The target is the Leptospira putative transposase YhgA-like domain-containing protein.

Target sequence: MGDRFLDQFVLTKQETDVFQDFIPDFKIDLFNLKGIELKKKLESITFQVTLGVVQKIREGDLEFVSHLPGLFSLLVGIEEESKRVTILRKLLLYIYWVRDLKPTELKRVLAISKLEQYEELTMTTAERLISEGIQQGKIEGRIEEKLEVAGKMLKKGIDLKTVLEITGFSEKTLKENGIL

Starting binder sequence: SNSSGKVAIAVLPDPDSPDGQRVVAFATKAEAEAKFNELYEERKKKGASKSELEEHRLGFNLFMDINEEDDAQ

In silico complex, binder last:
């Protein structure tokens, strides 16, 4: 009975309506999923915290920071401390990459979230990001951003000499990257 | 030690959604990555800035990375 098989792997109408507010494309991949494994992932603290941070990251600074204590406090429910610390560190790295928040602001969030024992993690994570960002900037992403800016300045009519002075590139570099 | 056969849940950009995002389940991580790359290129063609596109990529990578470690336990 095909309908009974699909009923075992397809949510009811009421469950679908709840998940569609939260997971609108769930039905598309139902035949490739184990329903128990999917439900377990959706209910995990790890999923809820990471989803919440990713969804709120684009709000204004005050609004985003106001949501963090409710999200971070969920981490208290993770029994294994090494897992809790690993997740928190990765969340802090992501936040520092995308937002212009200071470690002192995040220390306050941790204190409110019942995570004050991890306040030093805000500093060690920021130090790691700065170290990794310096290496990354030497090799990849900063060069590409500066080249894009140089191209836009030239398209807006800023003279080449000024573009070279501001960006630090040589005329040869701009030619090799197709901007001249 | 990742397994390519594990179910992958991803947060994908969706400009038609009220929140600009949707959560999608895939049979594999590779399928999630392929769909993300498709949406990334579509947004790029529609004029999204590199900064906006890379913010989406960082969020996608964070979510996949954390869920991958959770499954490894």

All structures and outcomes here are model predictions rather than laboratory measurements.

## Mutant 1: R22F

Q: What does R22F do on the binder's second strand?

A: It is predicted to be neutral. Arg22 has no steady partner, whereas Phe22 rests against target Leu6 and Asp29 in a shifted pose. The added contact brings no advantage, so the starting design stays.

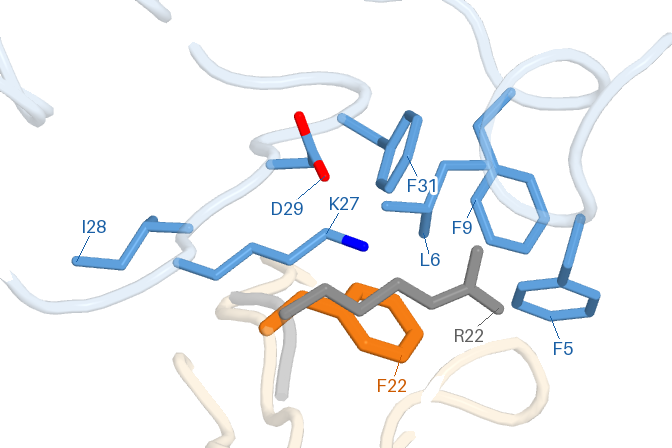
R22F near target Leu6 and Asp29, with the old binder overlaid on the new pose, the old side chain gray, the new orange and target residues blue. Throughout, dashed lines are the polar contacts of just the one model drawn; the text counts only contacts that most of the models share.

## Mutant 2: V7Q and I66H

Q: How do two polar substitutions, V7Q in a loop and I66H in helix 2, fare?

A: The model finds binding about equally likely. Gln7 keeps target Leu33, adds Ile36 and hydrogen-bonds to the Glu37 backbone. His66 trades target Lys90 for a hydrogen bond to Thr50. Neither mutation is kept.

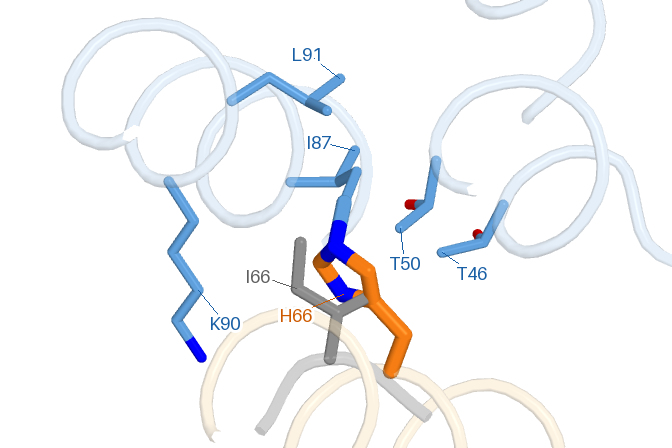
I66H among target Thr46, Thr50, Ile87 and Lys90.

## Mutant 3: L58I

Q: What follows from L58I in helix 2?

A: The computed effect is neutral, and leucine stays. Both isomers lie against target Tyr94 and Trp97, suggesting that these rings tolerate either branching pattern.

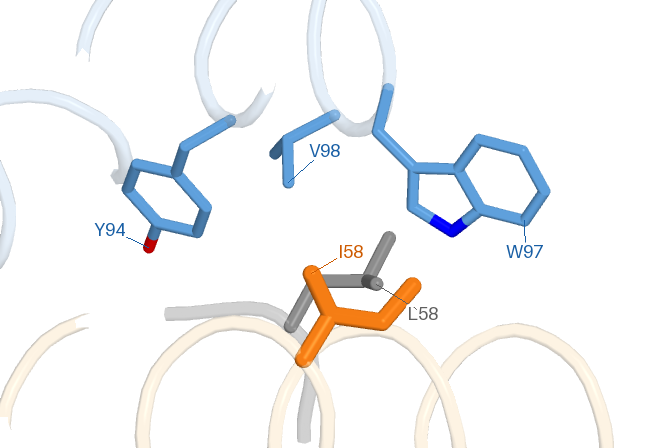
L58I beside target Tyr94, Trp97 and Val98.

## Mutant 4: E54R

Q: What happens when E54R reverses a charge in helix 2?

A: This mutant is far more likely to bind, by the model, and becomes the best design so far. Glu54 has no steady contact, but Arg54 leans on target Trp97 and forms a salt bridge with Glu148. The pose shifts, giving binder Gly5 and Val7 backbone hydrogen bonds to target Lys34 and Glu37. An acidic neighbor plausibly suits arginine better than glutamate.

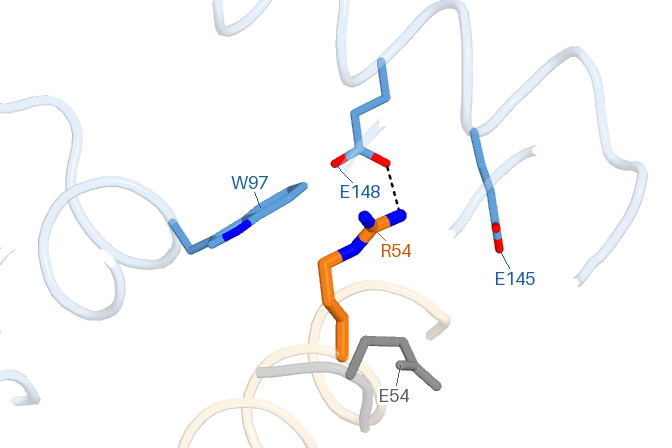
E54R with target Trp97, Glu145 and Glu148.

## Mutant 5: A25V

Q: How does A25V, a larger side chain on strand 2, compare?

A: It is computed to be unfavorable and is dropped. Ala25 touches target Phe9 and Leu38, while Val25 retains only Leu38. The branched side chain may fit this spot less comfortably.

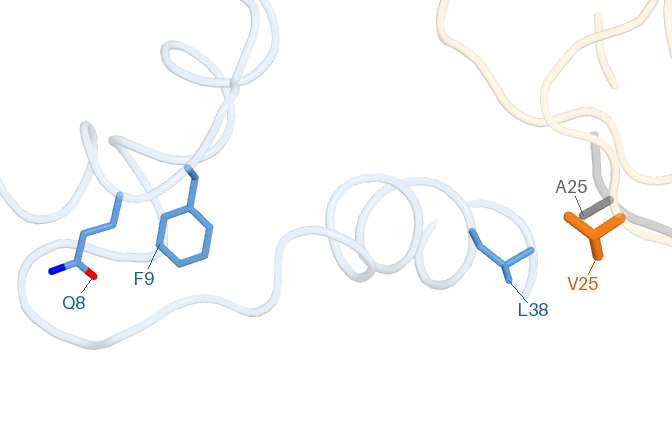
A25V near target Phe9 and Leu38.

## Mutant 6: Q21Y and N67I

Q: What if Q21Y on strand 2 and N67I in helix 2 replace two amides?

A: The pair is predicted to be strongly deleterious and is discarded. Gln21 hydrogen-bonds to target Arg58 and the Val54 backbone, whereas Tyr21 merely rests on Arg58. Ile67 touches target Phe47, as Asn67 does. The pose shifts, and binder Gly5 loses its bond to target Lys34. Lost hydrogen bonds may contribute, but neither mutation can be blamed alone.

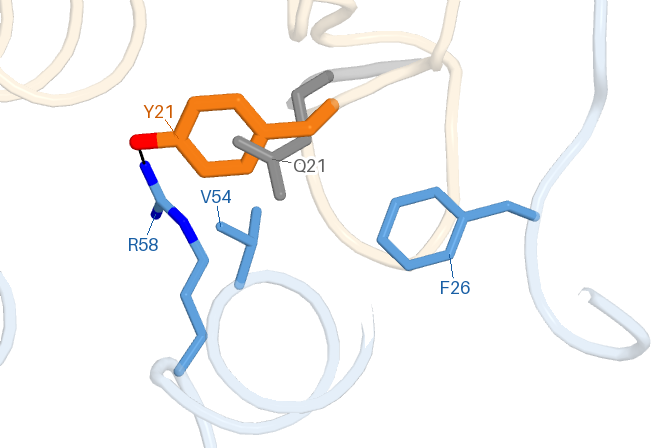
Q21Y beside target Val54 and Arg58.

## Mutant 7: F63M and D70E

Q: What do F63M and D70E do together in helix 2?

A: They are predicted to be beneficial, and both are carried forward. Flexible Met63 keeps target Phe47, Thr50 and Leu51 but gives up Val54. The longer Glu70 swaps a salt bridge with target Lys41 for one with Lys83 and hydrogen-bonds to Thr46. Either mutation could supply the gain.

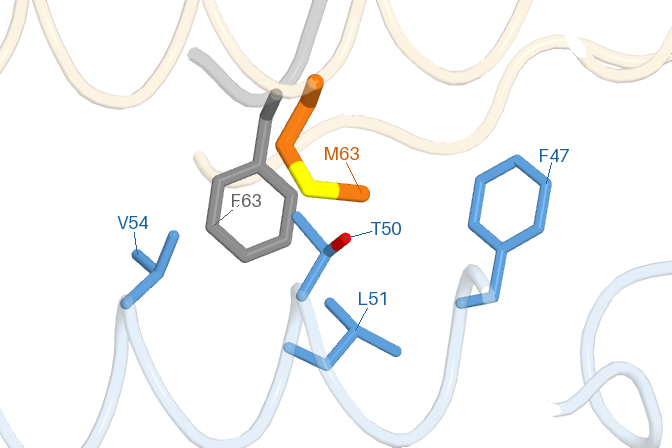
F63M among target Phe47, Thr50, Leu51 and Val54.

## Mutant 8: V24H and R54V

Q: How does V24H on strand 2 fare alongside R54V?

A: The prediction is neutral, and neither is adopted. His24 loses valine's contacts with target Asp29 and Phe31. Binder Val54 only grazes target Trp97 and cannot pair with Glu148. That salt bridge thus looks dispensable, so E54R may help mainly by removing glutamate.

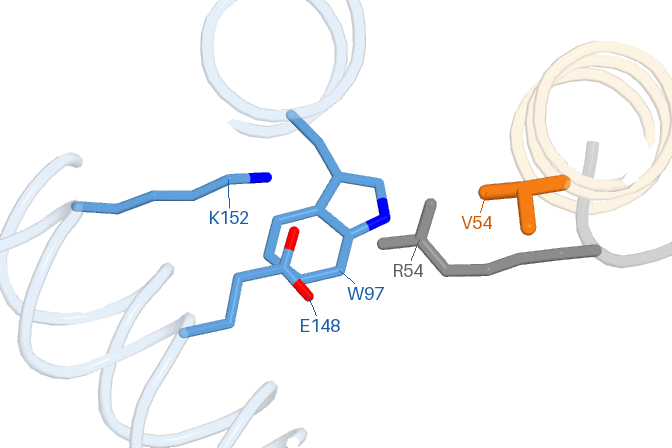
R54V with target Trp97, Glu148 and Lys152.

## Mutant 9: I9W and A27T

Q: What comes of I9W on strand 1 with A27T in a loop?

A: By the model, binding becomes far less likely, so both are dropped. Ile9 nestles among target Leu38, Lys41, Leu42 and Phe47, while Trp9 only brushes Lys41 and Phe47 in a shifted pose. Thr27 meets target Leu33. Tryptophan is probably too bulky, though its effect is not isolated.

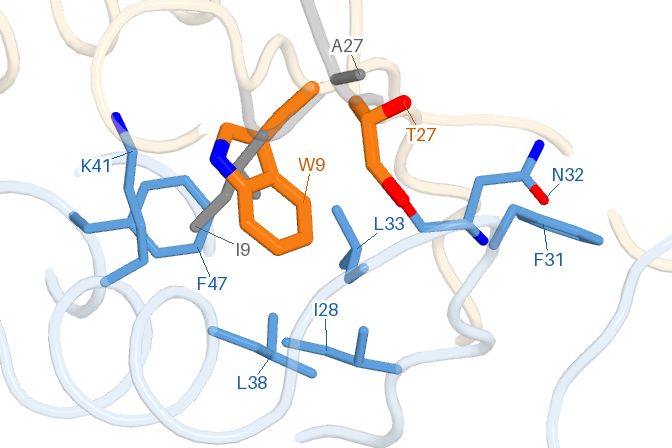
I9W and A27T near target Leu33, Leu38, Lys41 and Phe47.

## Mutant 10: Q21H and G59A

Q: And Q21H on strand 2 with G59A in helix 2?

A: This combination is computed to be neutral and is not kept. His21 has less contact with target Arg58 than glutamine does, and the new methyl of Ala59 scarcely reaches target Val54 and Tyr94.

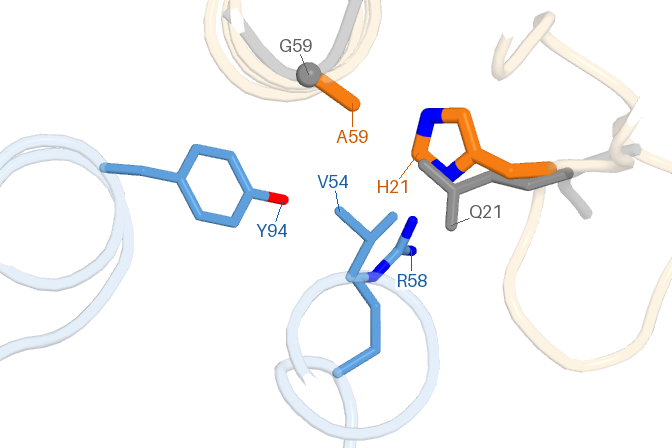
Q21H and G59A near target Val54, Arg58 and Tyr94, with the old binder overlaid on the new pose.

## Mutant 11: I9F and D19N

Q: What is the effect of I9F with the loop mutation D19N?

A: It is predicted to be deleterious, and the best design so far stands. Phe9 keeps isoleucine's partners and adds target Leu51, while Asn19 adds a hydrogen bond to the target Gln55 backbone. These richer local contacts do not explain the decline.

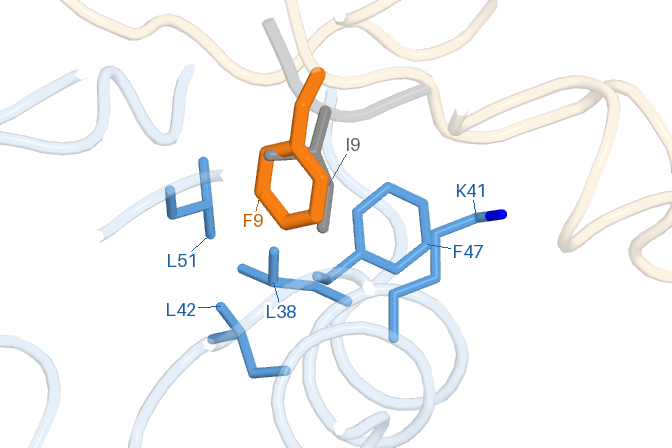
I9F among target Leu38, Leu42, Phe47 and Leu51.

## Mutant 12: E55I and L58A

Q: How do E55I and L58A in helix 2 compare?

A: Together they are computed to be favorable, and both are kept. Ile55 replaces a salt bridge to target Arg58 with nonpolar contact, still touching Val98. Ala58 retains target Tyr94 but releases Trp97 and Val98. Binder Gln21 regains hydrogen bonds to target Arg58 and the Val54 backbone, which may contribute, although the two mutations' shares are unknown.

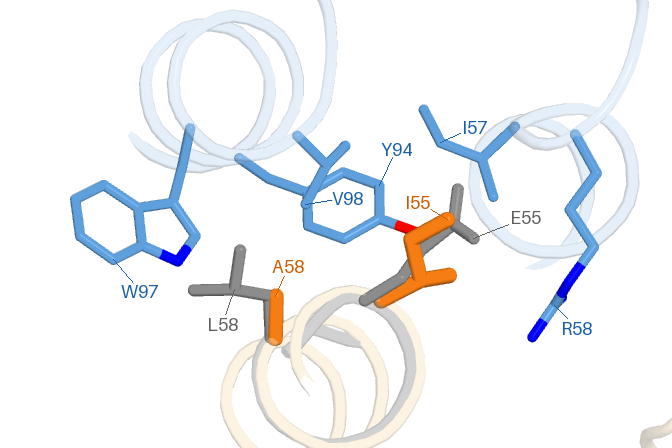
L58A and E55I near target Arg58, Tyr94 and Val98, with the old binder overlaid on the new pose.

## Mutant 13: A25L and I55Y

Q: What happens when A25L and I55Y enlarge two side chains?

A: The model rates this mutant less likely to bind, and it is set aside. Leu25 adds target Phe9 and Phe19, while Tyr55 exchanges target Val98 for Ile57. Binder Gln21 loses both hydrogen bonds. As with A25V, bulk at position 25 may be costly, but Tyr55 could also be responsible.

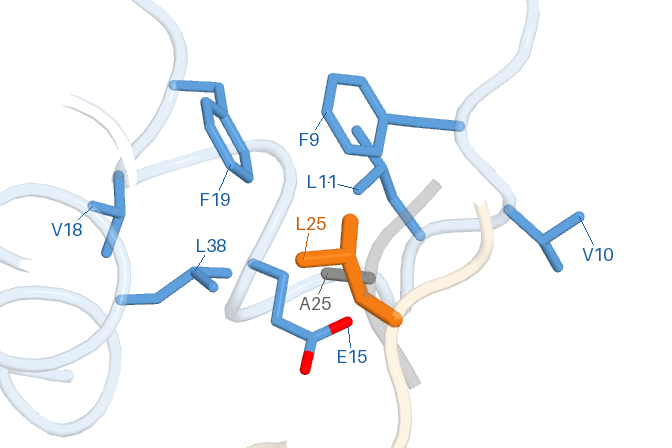
A25L among target Phe9, Phe19 and Leu38.

## Mutant 14: K6Q and A27D

Q: What do the loop mutations K6Q and A27D do?

A: They are predicted to be neutral and are left out. Binder position 6 only skims the target either way. Asp27 loses alanine's backbone hydrogen bond to target Lys34 and forms no salt bridge despite the opposite charges.

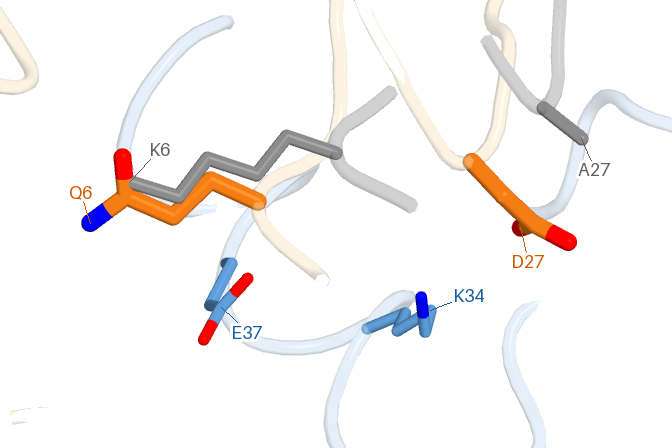
A27D and K6Q beside target Lys34 and Glu37.

## Mutant 15: A27E and N67D

Q: How do two added acids, A27E and N67D, fare?

A: The computed effect is unfavorable, so neither is kept. Glu27 preserves the backbone bond to target Lys34, and Asp67 turns a hydrogen bond with target Lys41 into a salt bridge. However, binder Ile9 loses target Lys41, and binder Ile66 loses target Phe47. A charge beside that hydrophobic patch may cost more than it returns.

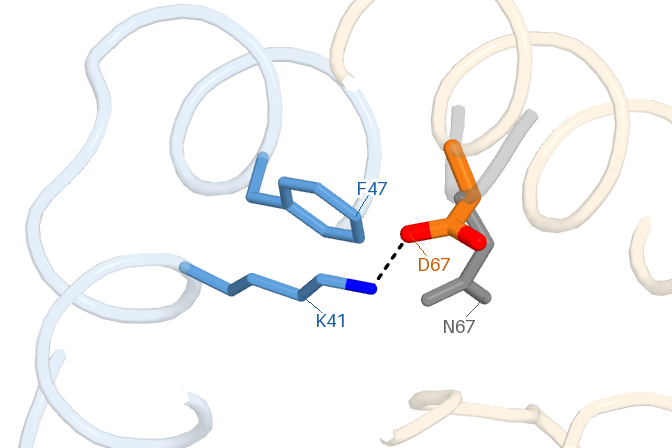
N67D with target Lys41 and Phe47.

## The overall best

Mutant 12 ranks highest. Carrying E54R, E55I, L58A, F63M and D70E, it is far more likely to bind than the start, by the model.

Final sequence: SNSSGKVAIAVLPDPDSPDGQRVVAFATKAEAEAKFNELYEERKKKGASKSELRIHRAGFNLMMDINEEEDAQ

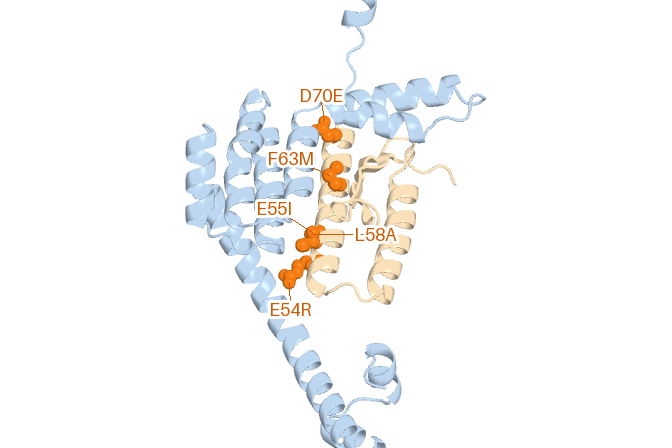
The final complex, with the target pale blue, the binder pale orange and side chains that differ from the start as orange spheres.

## What this target wants

The predictions favor compact hydrophobic side chains at binder positions 7, 9, 11, 23 and 25, covering target Leu38, Leu42, Phe47, Leu51 and Val54. Binder Gln21 supplies hydrogen bonds near target Arg58, while loop backbones engage target Lys34, Glu37 and Lys41.

In helix 2, they favor a non-acidic residue at position 54, Ile55 paired with a small Ala58, and Met63 against target Phe47 paired with Glu70 reaching target Lys83. Binder Leu62 and Ile66 extend the nonpolar face.

The predictions disfavor glutamate at binder position 54 and valine at 25. Aromatics at 9, leucine at 25, tyrosine at 21 or 55, and replacements for Asn67 also look risky, though that evidence comes only from paired mutations.